# Designing a minibinder against a juvenile hormone-binding protein-like target from Spodoptera

## The target and its site

The target is a juvenile hormone-binding protein-like protein from the moth genus Spodoptera, and the sequence used here may be one domain of it. Proteins of this family are known for carrying juvenile hormone, an insect developmental hormone. The binder is a 93-residue minibinder.

Target sequence: MAVYRSLLVLAFAGCVLSEFGAPFEPCDKDDVKCISTAFQSFFEKTFNGVPNLDIKAIDPLIIPELTYEVDPDMGLLFEFKNVNVTGLKNQQILDFHMDTDKKTIVFKMKAELYIMGDVKISLTKHNKVFNGVYSASYTARGNTQYGYALVQKGNVVHIQIGPEVHSCEISEEPIITLDQSLQNVIDHDVDARALKPSFDTKKVTLRKNTLCRIEETAYTTVVHNIRSVMKAFPCRACFKNICE

Starting binder sequence: MKLEFDVDFDFEKLKKYFEERPEDYEGPTPIEYENGENILQVYNFITEDGKMYAVKKENGKIVFLSSEDDDYEVDDDELDLILEIVDAVAEKK

Here is the predicted structure of the unmutated complex.
Amino acid sequence: MAVYRSLLVLAFAGCVLSEFGAPFEPCDKDDVKCISTAFQSFFEKTFNGVPNLDIKAIDPLIIPELTYEVDPDMGLLFEFKNVNVTGLKNQQILDFHMDTDKKTIVFKMKAELYIMGDVKISLTKHNKVFNGVYSASYTARGNTQYGYALVQKGNVVHIQIGPEVHSCEISEEPIITLDQSLQNVIDHDVDARALKPSFDTKKVTLRKNTLCRIEETAYTTVVHNIRSVMKAFPCRACFKNICE
Amino acid sequence: MKLEFDVDFDFEKLKKYFEERPEDYEGPTPIEYENGENILQVYNFITEDGKMYAVKKENGKIVFLSSEDDDYEVDDDELDLILEIVDAVAEKK
Repeated sequence: MAVYRSLLVLAFAGCVLSEFGAPFEPCDKDDVKCISTAFQSFFEKTFNGVPNLDIKAIDPLIIPELTYEVDPDMGLLFEFKNVNVTGLKNQQILDFHMDTDKKTIVFKMKAELYIMGDVKISLTKHNKVFNGVYSASYTARGNTQYGYALVQKGNVVHIQIGPEVHSCEISEEPIITLDQSLQNVIDHDVDARALKPSFDTKKVTLRKNTLCRIEETAYTTVVHNIRSVMKAFPCRACFKNICE
Repeated sequence: MKLEFDVDFDFEKLKKYFEERPEDYEGPTPIEYENGENILQVYNFITEDGKMYAVKKENGKIVFLSSEDDDYEVDDDELDLILEIVDAVAEKK
């Protein structure tokens, strides 16, 4: 008992672990509240990473680079570097469904995100480039789906999950800030000014699409961590009633 | 990880390939995603630590998706396994 509590403080910052040593309690597959609490407990206890379990940091989460065509018709391209994503520690699991006949899991989440990173904004049709800092605050809602299998190795059953599909939706208008120097250069560029009327007619959609691309990129790490913890612990550590 | 091979294949031949090898694979399991995409999912017992793969047809190609990290590099033994599957199910032109 004392040994486990010392490991918990070092690894999970003063959090209570299950009898399996997991950062969550097992749930009935249909108990969405239990499952939501288990996910939130997992994120809260592992947000800094747990390297020996192949669990990566998610808050902050660093995206080293990301290239995104914001609008091909306008020739608008963003290249992000070192994007710092915060808020995933406190994401809420809103819904969860396991279909034991089809062997699928779907869950929905909501997160209040803040991102900050370097951006290179290209007007590709004008061969122009602007560099600066991009930041945003927004609420993201996501839907994640993957298949699963119960895999027996020896006398222990584990859950393995397959490749995910994750989608993002942003309902509220996001708050986006470019640093003052970057904004000033764009505001005074003749080609950027010529594009502004076209950009303004669809900027809410383009901004939401860009921020969802960032969220979707970040969420691959979250799903990786879920996959890692399911490999590290037996099925019974996760679910009470599907492991036989 | 995503590996594409410029060959066409028969989904039933792919299902049969895995069904005939139950000591090597768990599945195949058809998965229909909410976005309309359909895959055959398998778990292999052959490679170290086992892996879940999704196999689909995309633009006339056979595509393997792995649940590993984006920067995961397939080693030679795993690539040989994937190529064996491709060779077994590829349709001749």

The site is mostly the exposed face of target β-strands. One part runs from Lys102 and Lys103 through Thr104 to Lys108, a stretch rich in positive charge. Beside it lie Asn143 to Ala149, which mix polar side chains with Tyr146 and Tyr148. Gln160 to Ser167 complete the surface, with a loop at Gly162 and Pro163 and a greasy spot at Val165. Arg227, on a helix, sits at the edge.

In the starting design, binder strand 2 (Thr29 to Glu34) lies along target residues Lys103, Thr104, Asn143 and Gln145. Binder strands 3 and 4 cover Gly147, Ala149 and Gln160, with Met52 central among them. Leu65 and Ser67 reach Pro163, and Ser67 also meets Arg227.

Structures and binding outcomes alike come from computation here; nothing has been measured. Each variant below is compared with the working design, which at first is the starting design.

## Strand 2 and the loop before it

If Glu34Arg + Ser66Gly is applied to the binder, binding is predicted to go down sharply. Glu34 sits on strand 2, where its side chain hydrogen-bonds to target Asn143 and its backbone to Gln145. Ser66, at the end of strand 5, only grazes Pro163. The variant has no reliably modelled interface, so its new contacts can't be read. A likely factor is charge, since arginine replaces an acid on a surface that already carries several lysines, but the two mutations are not separated. The working design stays as it is.

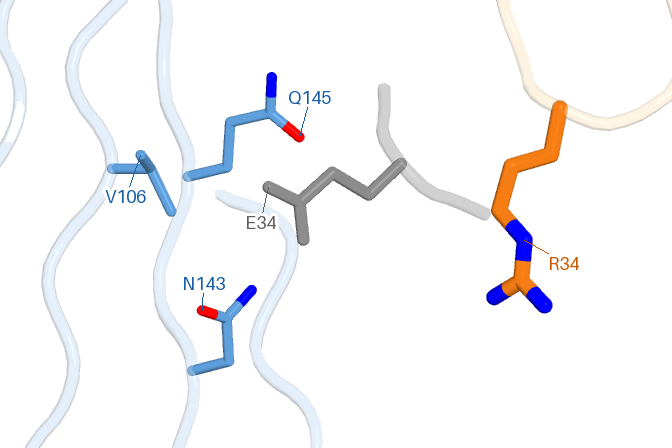
Glu34Arg at binder position 34, with the old side chain in gray, the new one in orange, and target residues Val106, Asn143 and Gln145 in blue. The close-ups each come from a single predicted structure, whose polar contacts are dashed; only those that persist from model to model count as bonds in the text.

The Gly27Gln + Tyr33Phe variant shows better predicted binding. Gly27, in the loop before strand 2, has no steady contact; Gln27 lies against target Lys103. Tyr33 rests on Gln145 and Val165 and hydrogen-bonds to the backbone of Pro163. Phe33 gives up that bond, keeps both packing partners and adds Asn143. Nearby, binder Asn35 gains a hydrogen bond to Ser167. The added reach of Gln27 probably helps, though the pair shares the credit. Both mutations join the working design.

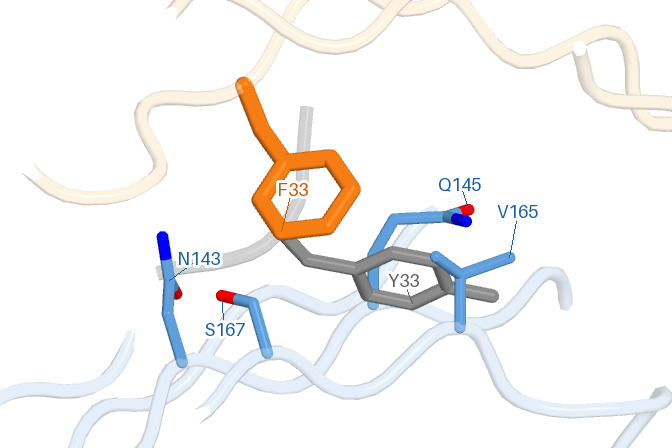
Tyr33Phe beside target residues Asn143, Gln145, Val165 and Ser167.

For binding to the target, Gln27Ile + Val42Asn is predicted to be strongly detrimental. Ile27 loses the contact with Lys103. On strand 3, Val42 had packed against Val165, whereas Asn42 merely brushes Gly147. The binder also shifts on the surface, and Phe33 and Asn35 lose their contacts with Asn143 and Ser167. Polar asparagine is probably a poor stand-in for valine beside Val165, but how much each mutation costs is unresolved. Gln27 and Val42 are kept.

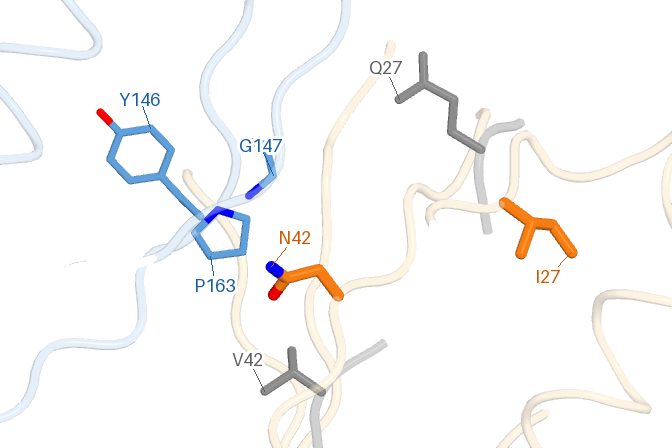
Gln27Ile and Val42Asn, with target residues Tyr146, Gly147 and Pro163.

According to the structural model, Ile31Val increases binding to the target. Residue 31 is on strand 2, and both side chains pack on target Thr104 and Gln145. Valine is the smaller of two similar greasy residues, so the local chemistry hardly changes. A few contacts even disappear elsewhere, including a hydrogen bond from Asn44 to Gln145. The contacts therefore don't explain the gain, but as a lone mutation Ile31Val can be credited with it. Val31 enters the working design.

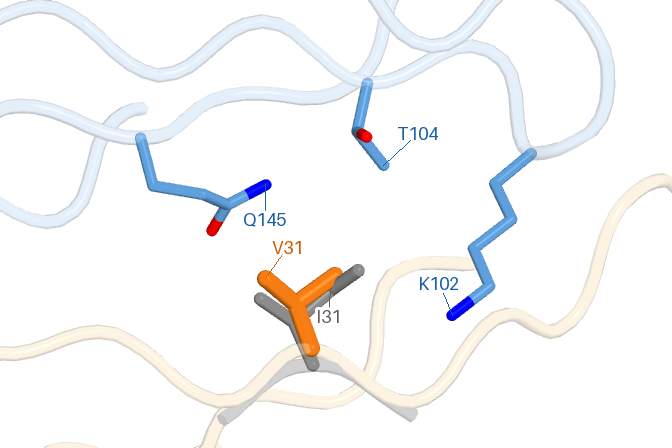
Ile31Val near target residues Lys102, Thr104 and Gln145.

## Strands 3 to 5, the edge loop and helix 2

The Met52Phe + Leu65Tyr variant of the binder loses affinity in the prediction. Met52, on strand 4, packs on target Tyr148, Ala149, Gln160 and Gly162. Phe52 leaves Ala149 and spreads toward Ile161 and Pro163. On strand 5, Tyr65 stays against Pro163, as Leu65 did. The binder shifts, and Gln27 and Thr29 lose their holds on Lys103 and Lys102. The larger rings may be hard to accommodate without that shift, but the pair doesn't show which matters more. Met52 and Leu65 remain.

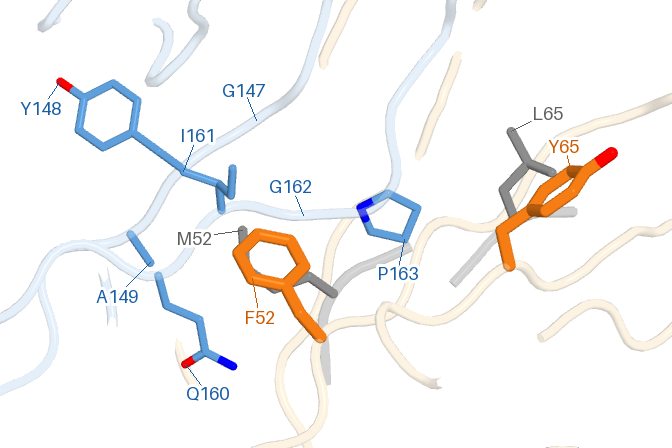
Met52Phe and Leu65Tyr over target residues Gly147 to Ala149 and Gln160 to Pro163.

Should the binder carry Asn38Ala + Gly50Gln, its affinity for the target is predicted to fall steeply. Asn38, on strand 3, makes only marginal contact with Ser167 and Cys168, and Ala38 makes none that lasts. Gln50, on strand 4, hydrogen-bonds to Gln160 through its backbone, so its longer side chain isn't what makes that bond. The binder shifts: Asp69 forms a salt bridge with Lys56, while Gln27 leaves Lys103 and Phe33 leaves Asn143. The losses along strand 2 fit the drop, but neither mutation can be singled out. The working design is unchanged.

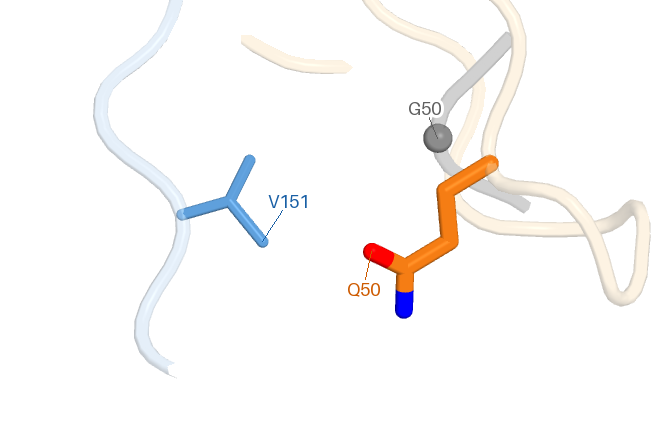
Gly50Gln near target residue Val151.

If Leu65Phe + Asp69Tyr is applied to the binder, binding is predicted to go down by a large margin. Phe65 still packs on Pro163. Asp69, in the loop after strand 5, has no steady partner in the working design, while Tyr69 settles on Thr220, Thr221 and His224. That new patch comes with a shifted binder, in which Gln27 no longer meets Lys103 and Thr29 no longer meets Lys102. The bulk of the two rings may favor the shift, though this pair alone can't divide the cost. Both mutations are dropped.

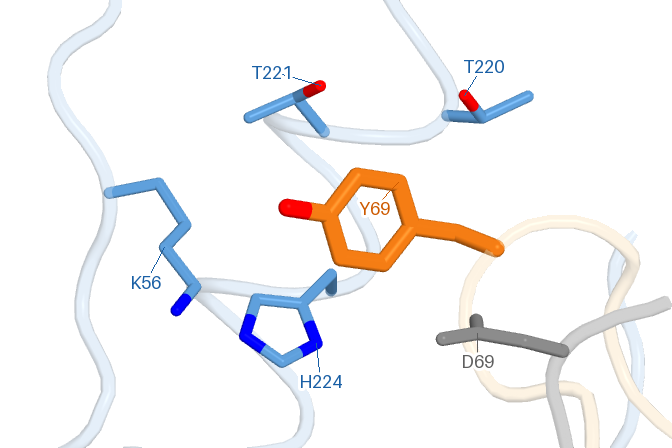
Asp69Tyr with target residues Lys56, Thr220, Thr221 and His224.

The Met52Thr variant shows much poorer predicted binding. Thr52 touches Gly162 and Pro163 but no longer covers Tyr148, Ala149 or Gln160. New hydrogen bonds from Asn44 to Gln145 and from Ser67 to the backbone of Ile161 don't make up for this. Threonine is shorter and more polar than methionine, which probably leaves this patch poorly covered. Here the mutation stands alone, so the loss belongs to position 52. Met52 stays.

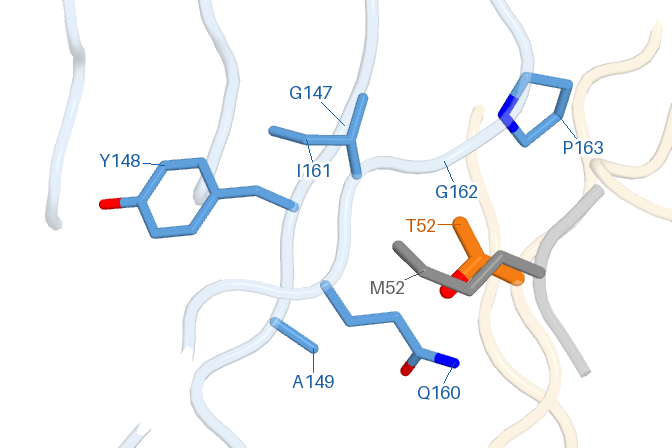
Met52Thr over target residues Gly147 to Ala149 and Gln160 to Pro163.

For binding to the target, Glu84Asp is predicted to be close to neutral. Residue 84 lies on helix 2, away from the interface, and neither side chain has a steady target contact. The mutation keeps the negative charge and shortens the side chain slightly, so little change is unsurprising. Ser67 gains a hydrogen bond to the backbone of Ile161, with no clear benefit. The working design keeps Glu84.

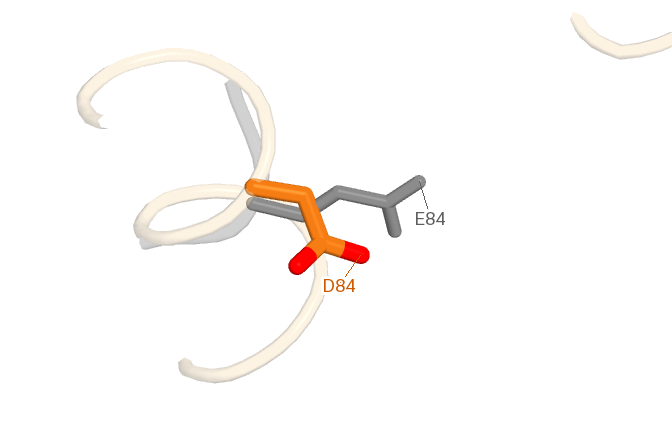
Glu84Asp on binder helix 2, with no target residue close enough to be drawn.

According to the structural model, Leu65Phe decreases binding to the target. Both side chains pack on Pro163, but with Phe65 in place Met52 loses Ala149 and Ser67 loses its hydrogen bond to Arg227. The larger ring probably disturbs its surroundings more than it adds at Pro163. This isolates a cost for Phe65. The earlier pairing with Asp69Tyr fares worse still, which suggests that Tyr69 brings no rescue. Leu65 is retained.

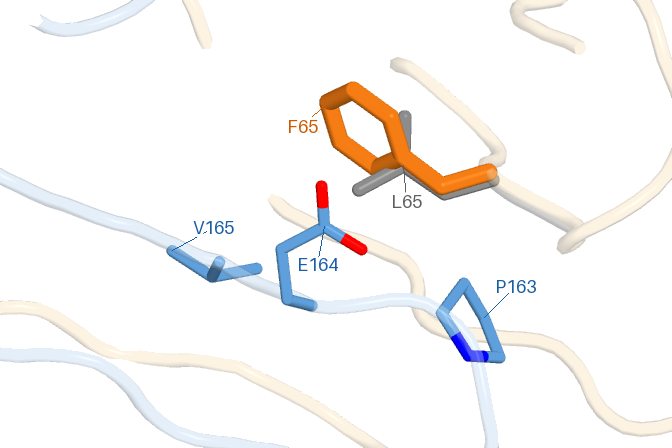
Leu65Phe with target residues Pro163, Glu164 and Val165.

The Tyr53Gly + Asp69Asn variant of the binder loses a great deal of affinity in the prediction. On strand 4, residue 53 only skims Pro163, whether it is tyrosine or glycine. Residue 69 has no steady contact as aspartate or as asparagine. Asn44 even gains a hydrogen bond to Gln145. The contacts leave the size of the drop unexplained, and the pair doesn't reveal its source. Neither mutation is carried forward.

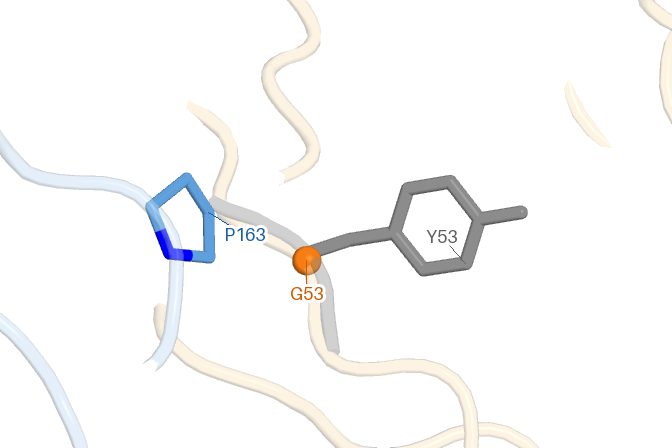
Tyr53Gly beside target residue Pro163.

## Position 44, the Arg227 edge and the strand 2–strand 4 face

Should the binder carry Asn44Leu + Ser67Ala, its affinity for the target is predicted to rise. Leu44, on strand 3, makes only light contact with Thr104 and Gly147, much as Asn44 did. In the edge loop, Ala67 loses serine's hydrogen bond to Arg227 but still packs on it. Val31 now reaches Lys102, and Phe33 reaches Thr104 and Tyr146 while leaving Asn143. The improved strand 2 packing may outweigh the lost hydrogen bond, and the benefit belongs to the pair. Both mutations enter the working design.

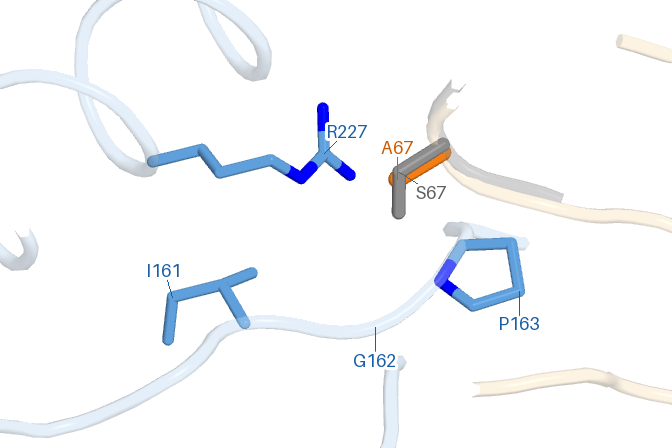
Ser67Ala near target residues Ile161, Gly162, Pro163 and Arg227.

If Thr29Leu + Met52Gln is applied to the binder, binding is predicted to go down heavily. Leu29, on strand 2, packs on Lys102 just as Thr29 did. Gln52 keeps Tyr148 and Gly162 and hydrogen-bonds to the backbone of Gln160, but gives up Ala149. Gln27 also loses Lys103 and its hydrogen bond to the backbone of Tyr148. Glutamine's polarity probably suits the greasy part of this patch less well than methionine, although Leu29 may contribute to the drop. Thr29 and Met52 stay.

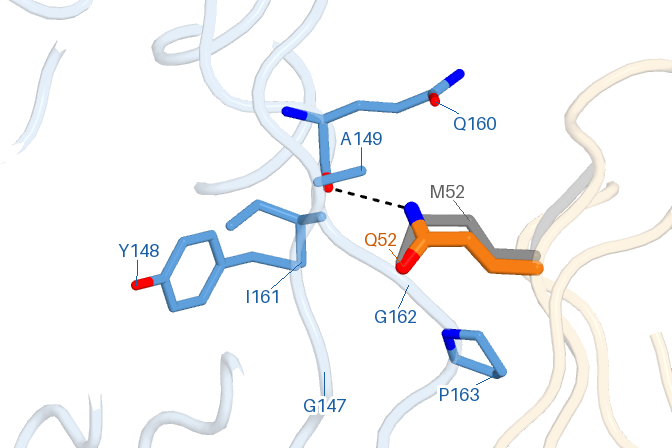
Met52Gln over target residues Gly147 to Ala149 and Gln160 to Pro163.

## Position 33 and its neighbors

The Phe33Trp + Ile46Lys variant shows far poorer predicted binding. Phe33 packs on Thr104, Gln145, Tyr146 and Val165. Trp33 keeps Gln145 and Val165 but trades the others for Asn143, Thr144, His166 and Ser167. Lys46, on strand 3, touches Tyr148 and Ala149 only lightly. The binder shifts, and Thr29 and Val31 come away from Lys102. Tryptophan's extra size may drive the shift, but Lys46 remains a possible contributor. Phe33 and Ile46 are kept.

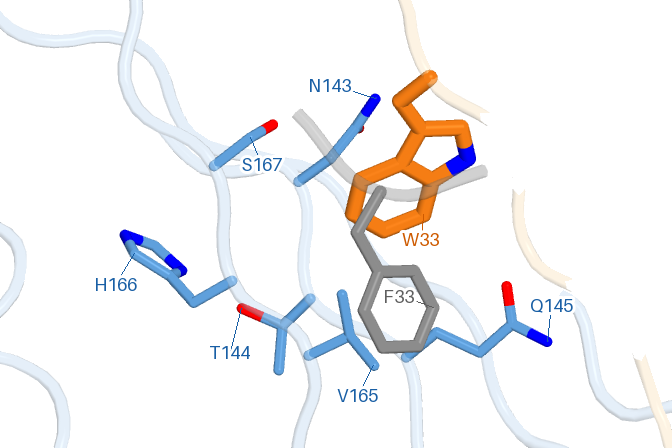
Phe33Trp with target residues Asn143 to Gln145 and Val165 to Ser167.

For binding to the target, Ala54Phe is predicted to be severely detrimental. Ala54, on strand 4, sits lightly against Pro163. With Phe54 the interface can't be modelled reliably, so there are no new contacts to interpret. The likeliest reason is size, a large ring where a very small side chain had fitted. No other mutation shares the blame, and Ala54 stays.

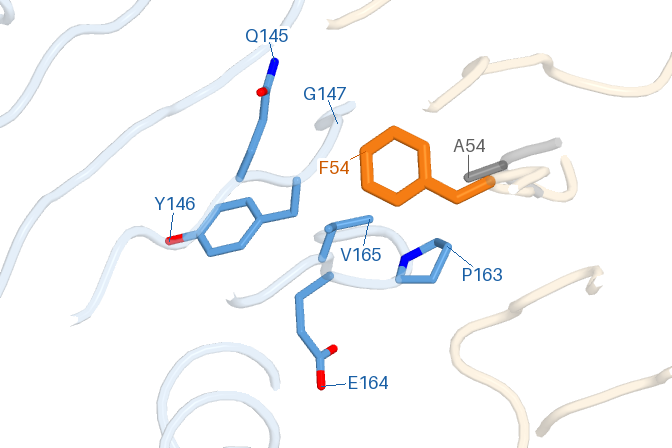
Ala54Phe near target residues Gln145 to Gly147 and Pro163 to Val165.

According to the structural model, Gln27Phe + Phe33Glu greatly decreases binding to the target. Gln27 had packed on Lys103 and hydrogen-bonded to the backbone of Tyr148, while Phe33 covered Thr104, Gln145, Tyr146 and Val165. The variant gives no dependable interface to compare. Glu33 probably hurts by placing a charge against greasy Val165, but Phe27 changes at the same time. The working design is untouched.

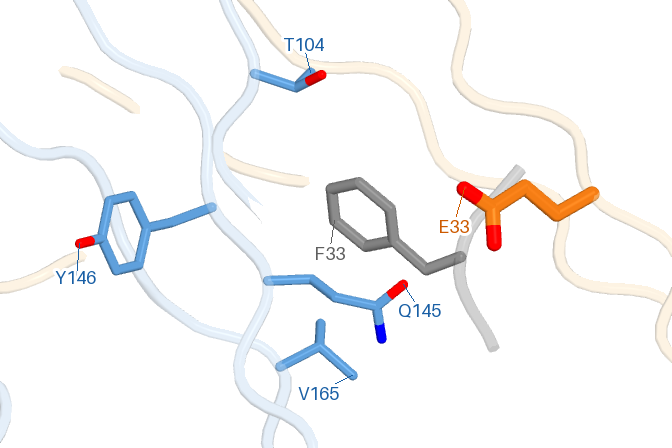
Phe33Glu with target residues Thr104, Gln145, Tyr146 and Val165.

The Gln27Leu + Val31Phe variant of the binder loses affinity by a wide margin in the prediction. Leu27 still packs on Lys103 but can't make glutamine's hydrogen bond to the backbone of Tyr148. Phe31 moves from Lys102 to Gln145. Phe33 then swaps Thr104 and Tyr146 for Asn143, Thr144 and His166, and Glu34 loses its hydrogen bond to Asn143. The missing polar group at 27 is a plausible part of the cost, but the variant doesn't separate it from Phe31. Gln27 and Val31 remain.

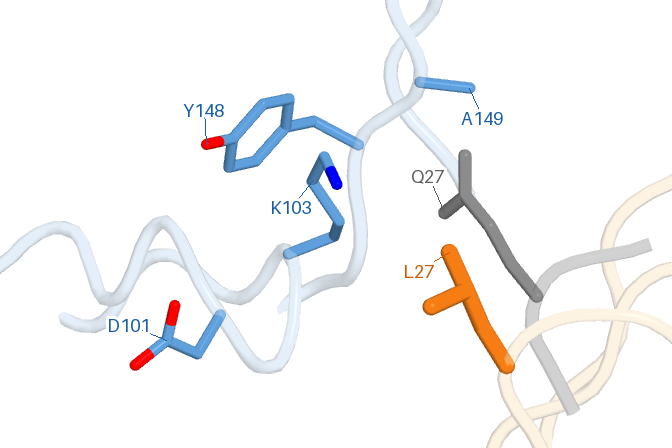
Gln27Leu with target residues Asp101, Lys103, Tyr148 and Ala149.

Should the binder carry Phe33Pro + Glu34Ala, its affinity for the target is predicted to fall far. Pro33 keeps no steady contact. Glu34 had formed a salt bridge with Lys108 and a hydrogen bond to Asn143, with its backbone bonded to Gln145; Ala34 just grazes Asn143. The binder shifts as well. Alanine has no charge to offer Lys108, which probably matters, but the loss of the phenylalanine ring is mixed in with it. Neither mutation is adopted.

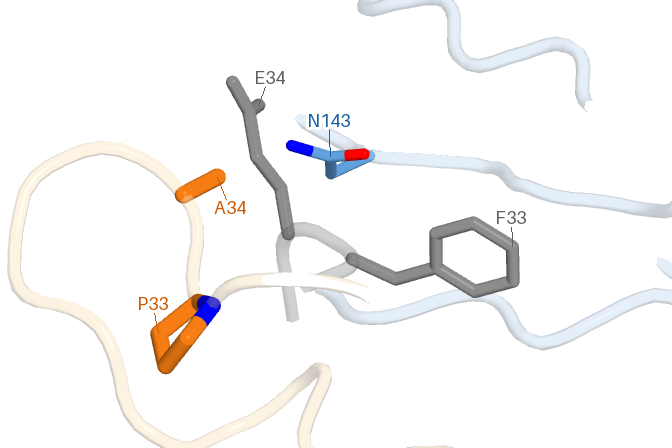
Phe33Pro and Glu34Ala beside target residue Asn143.

## What this target wants from a binder

The best design overall is the working design as it now stands: the starting binder with Gly27Gln, Ile31Val, Tyr33Phe, Asn44Leu and Ser67Ala. It is predicted to bind far better than the start, through a confidently modelled interface.

Best design sequence: MKLEFDVDFDFEKLKKYFEERPEDYEQPTPVEFENGENILQVYLFITEDGKMYAVKKENGKIVFLSAEDDDYEVDDDELDLILEIVDAVAEKK

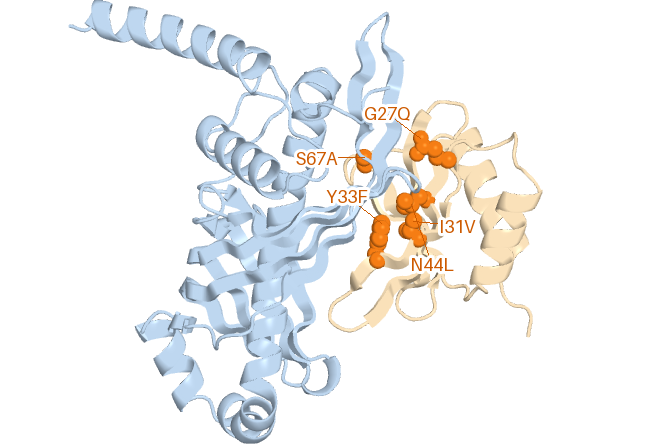
The whole complex, with the target in pale blue, the binder in pale orange, and the side chains that differ from the starting design as orange spheres.

The predictions favor a binder whose strand 2 lies snugly along the target's Lys102 to Lys108 stretch and Asn143 to Tyr146. Position 27 favors glutamine, which can both pack on Lys103 and hydrogen-bond to the Tyr148 backbone; isoleucine, phenylalanine and leucine all sit in weaker variants, though always with a partner mutation. Position 31 favors compact valine, with isoleucine clearly second. Position 33 favors a phenylalanine-sized ring over Gln145 and Val165. Tryptophan, glutamate and proline appear only in much weaker pairs. Position 34 favors an acid facing Lys108 and Asn143, and arginine or alanine there is a poor bet, with the same caution about pairs.

On the other side of the interface, position 52 wants a long, flexible, greasy side chain over Tyr148, Ala149 and Gln160. Threonine alone is costly, and the phenylalanine and glutamine pairs agree. Near Pro163, position 65 favors leucine over phenylalanine, and position 54 should stay small. Ala67 against Arg227 works alongside Leu44, but their separate effects are unknown.

The broad advice is to avoid added bulk near Pro163, positive charge facing the lysines, and polar replacements for greasy residues that are already well packed. New contacts are no guarantee either: several variants gain them at the edge while losing the strand 2 contacts, and are predicted to bind worse.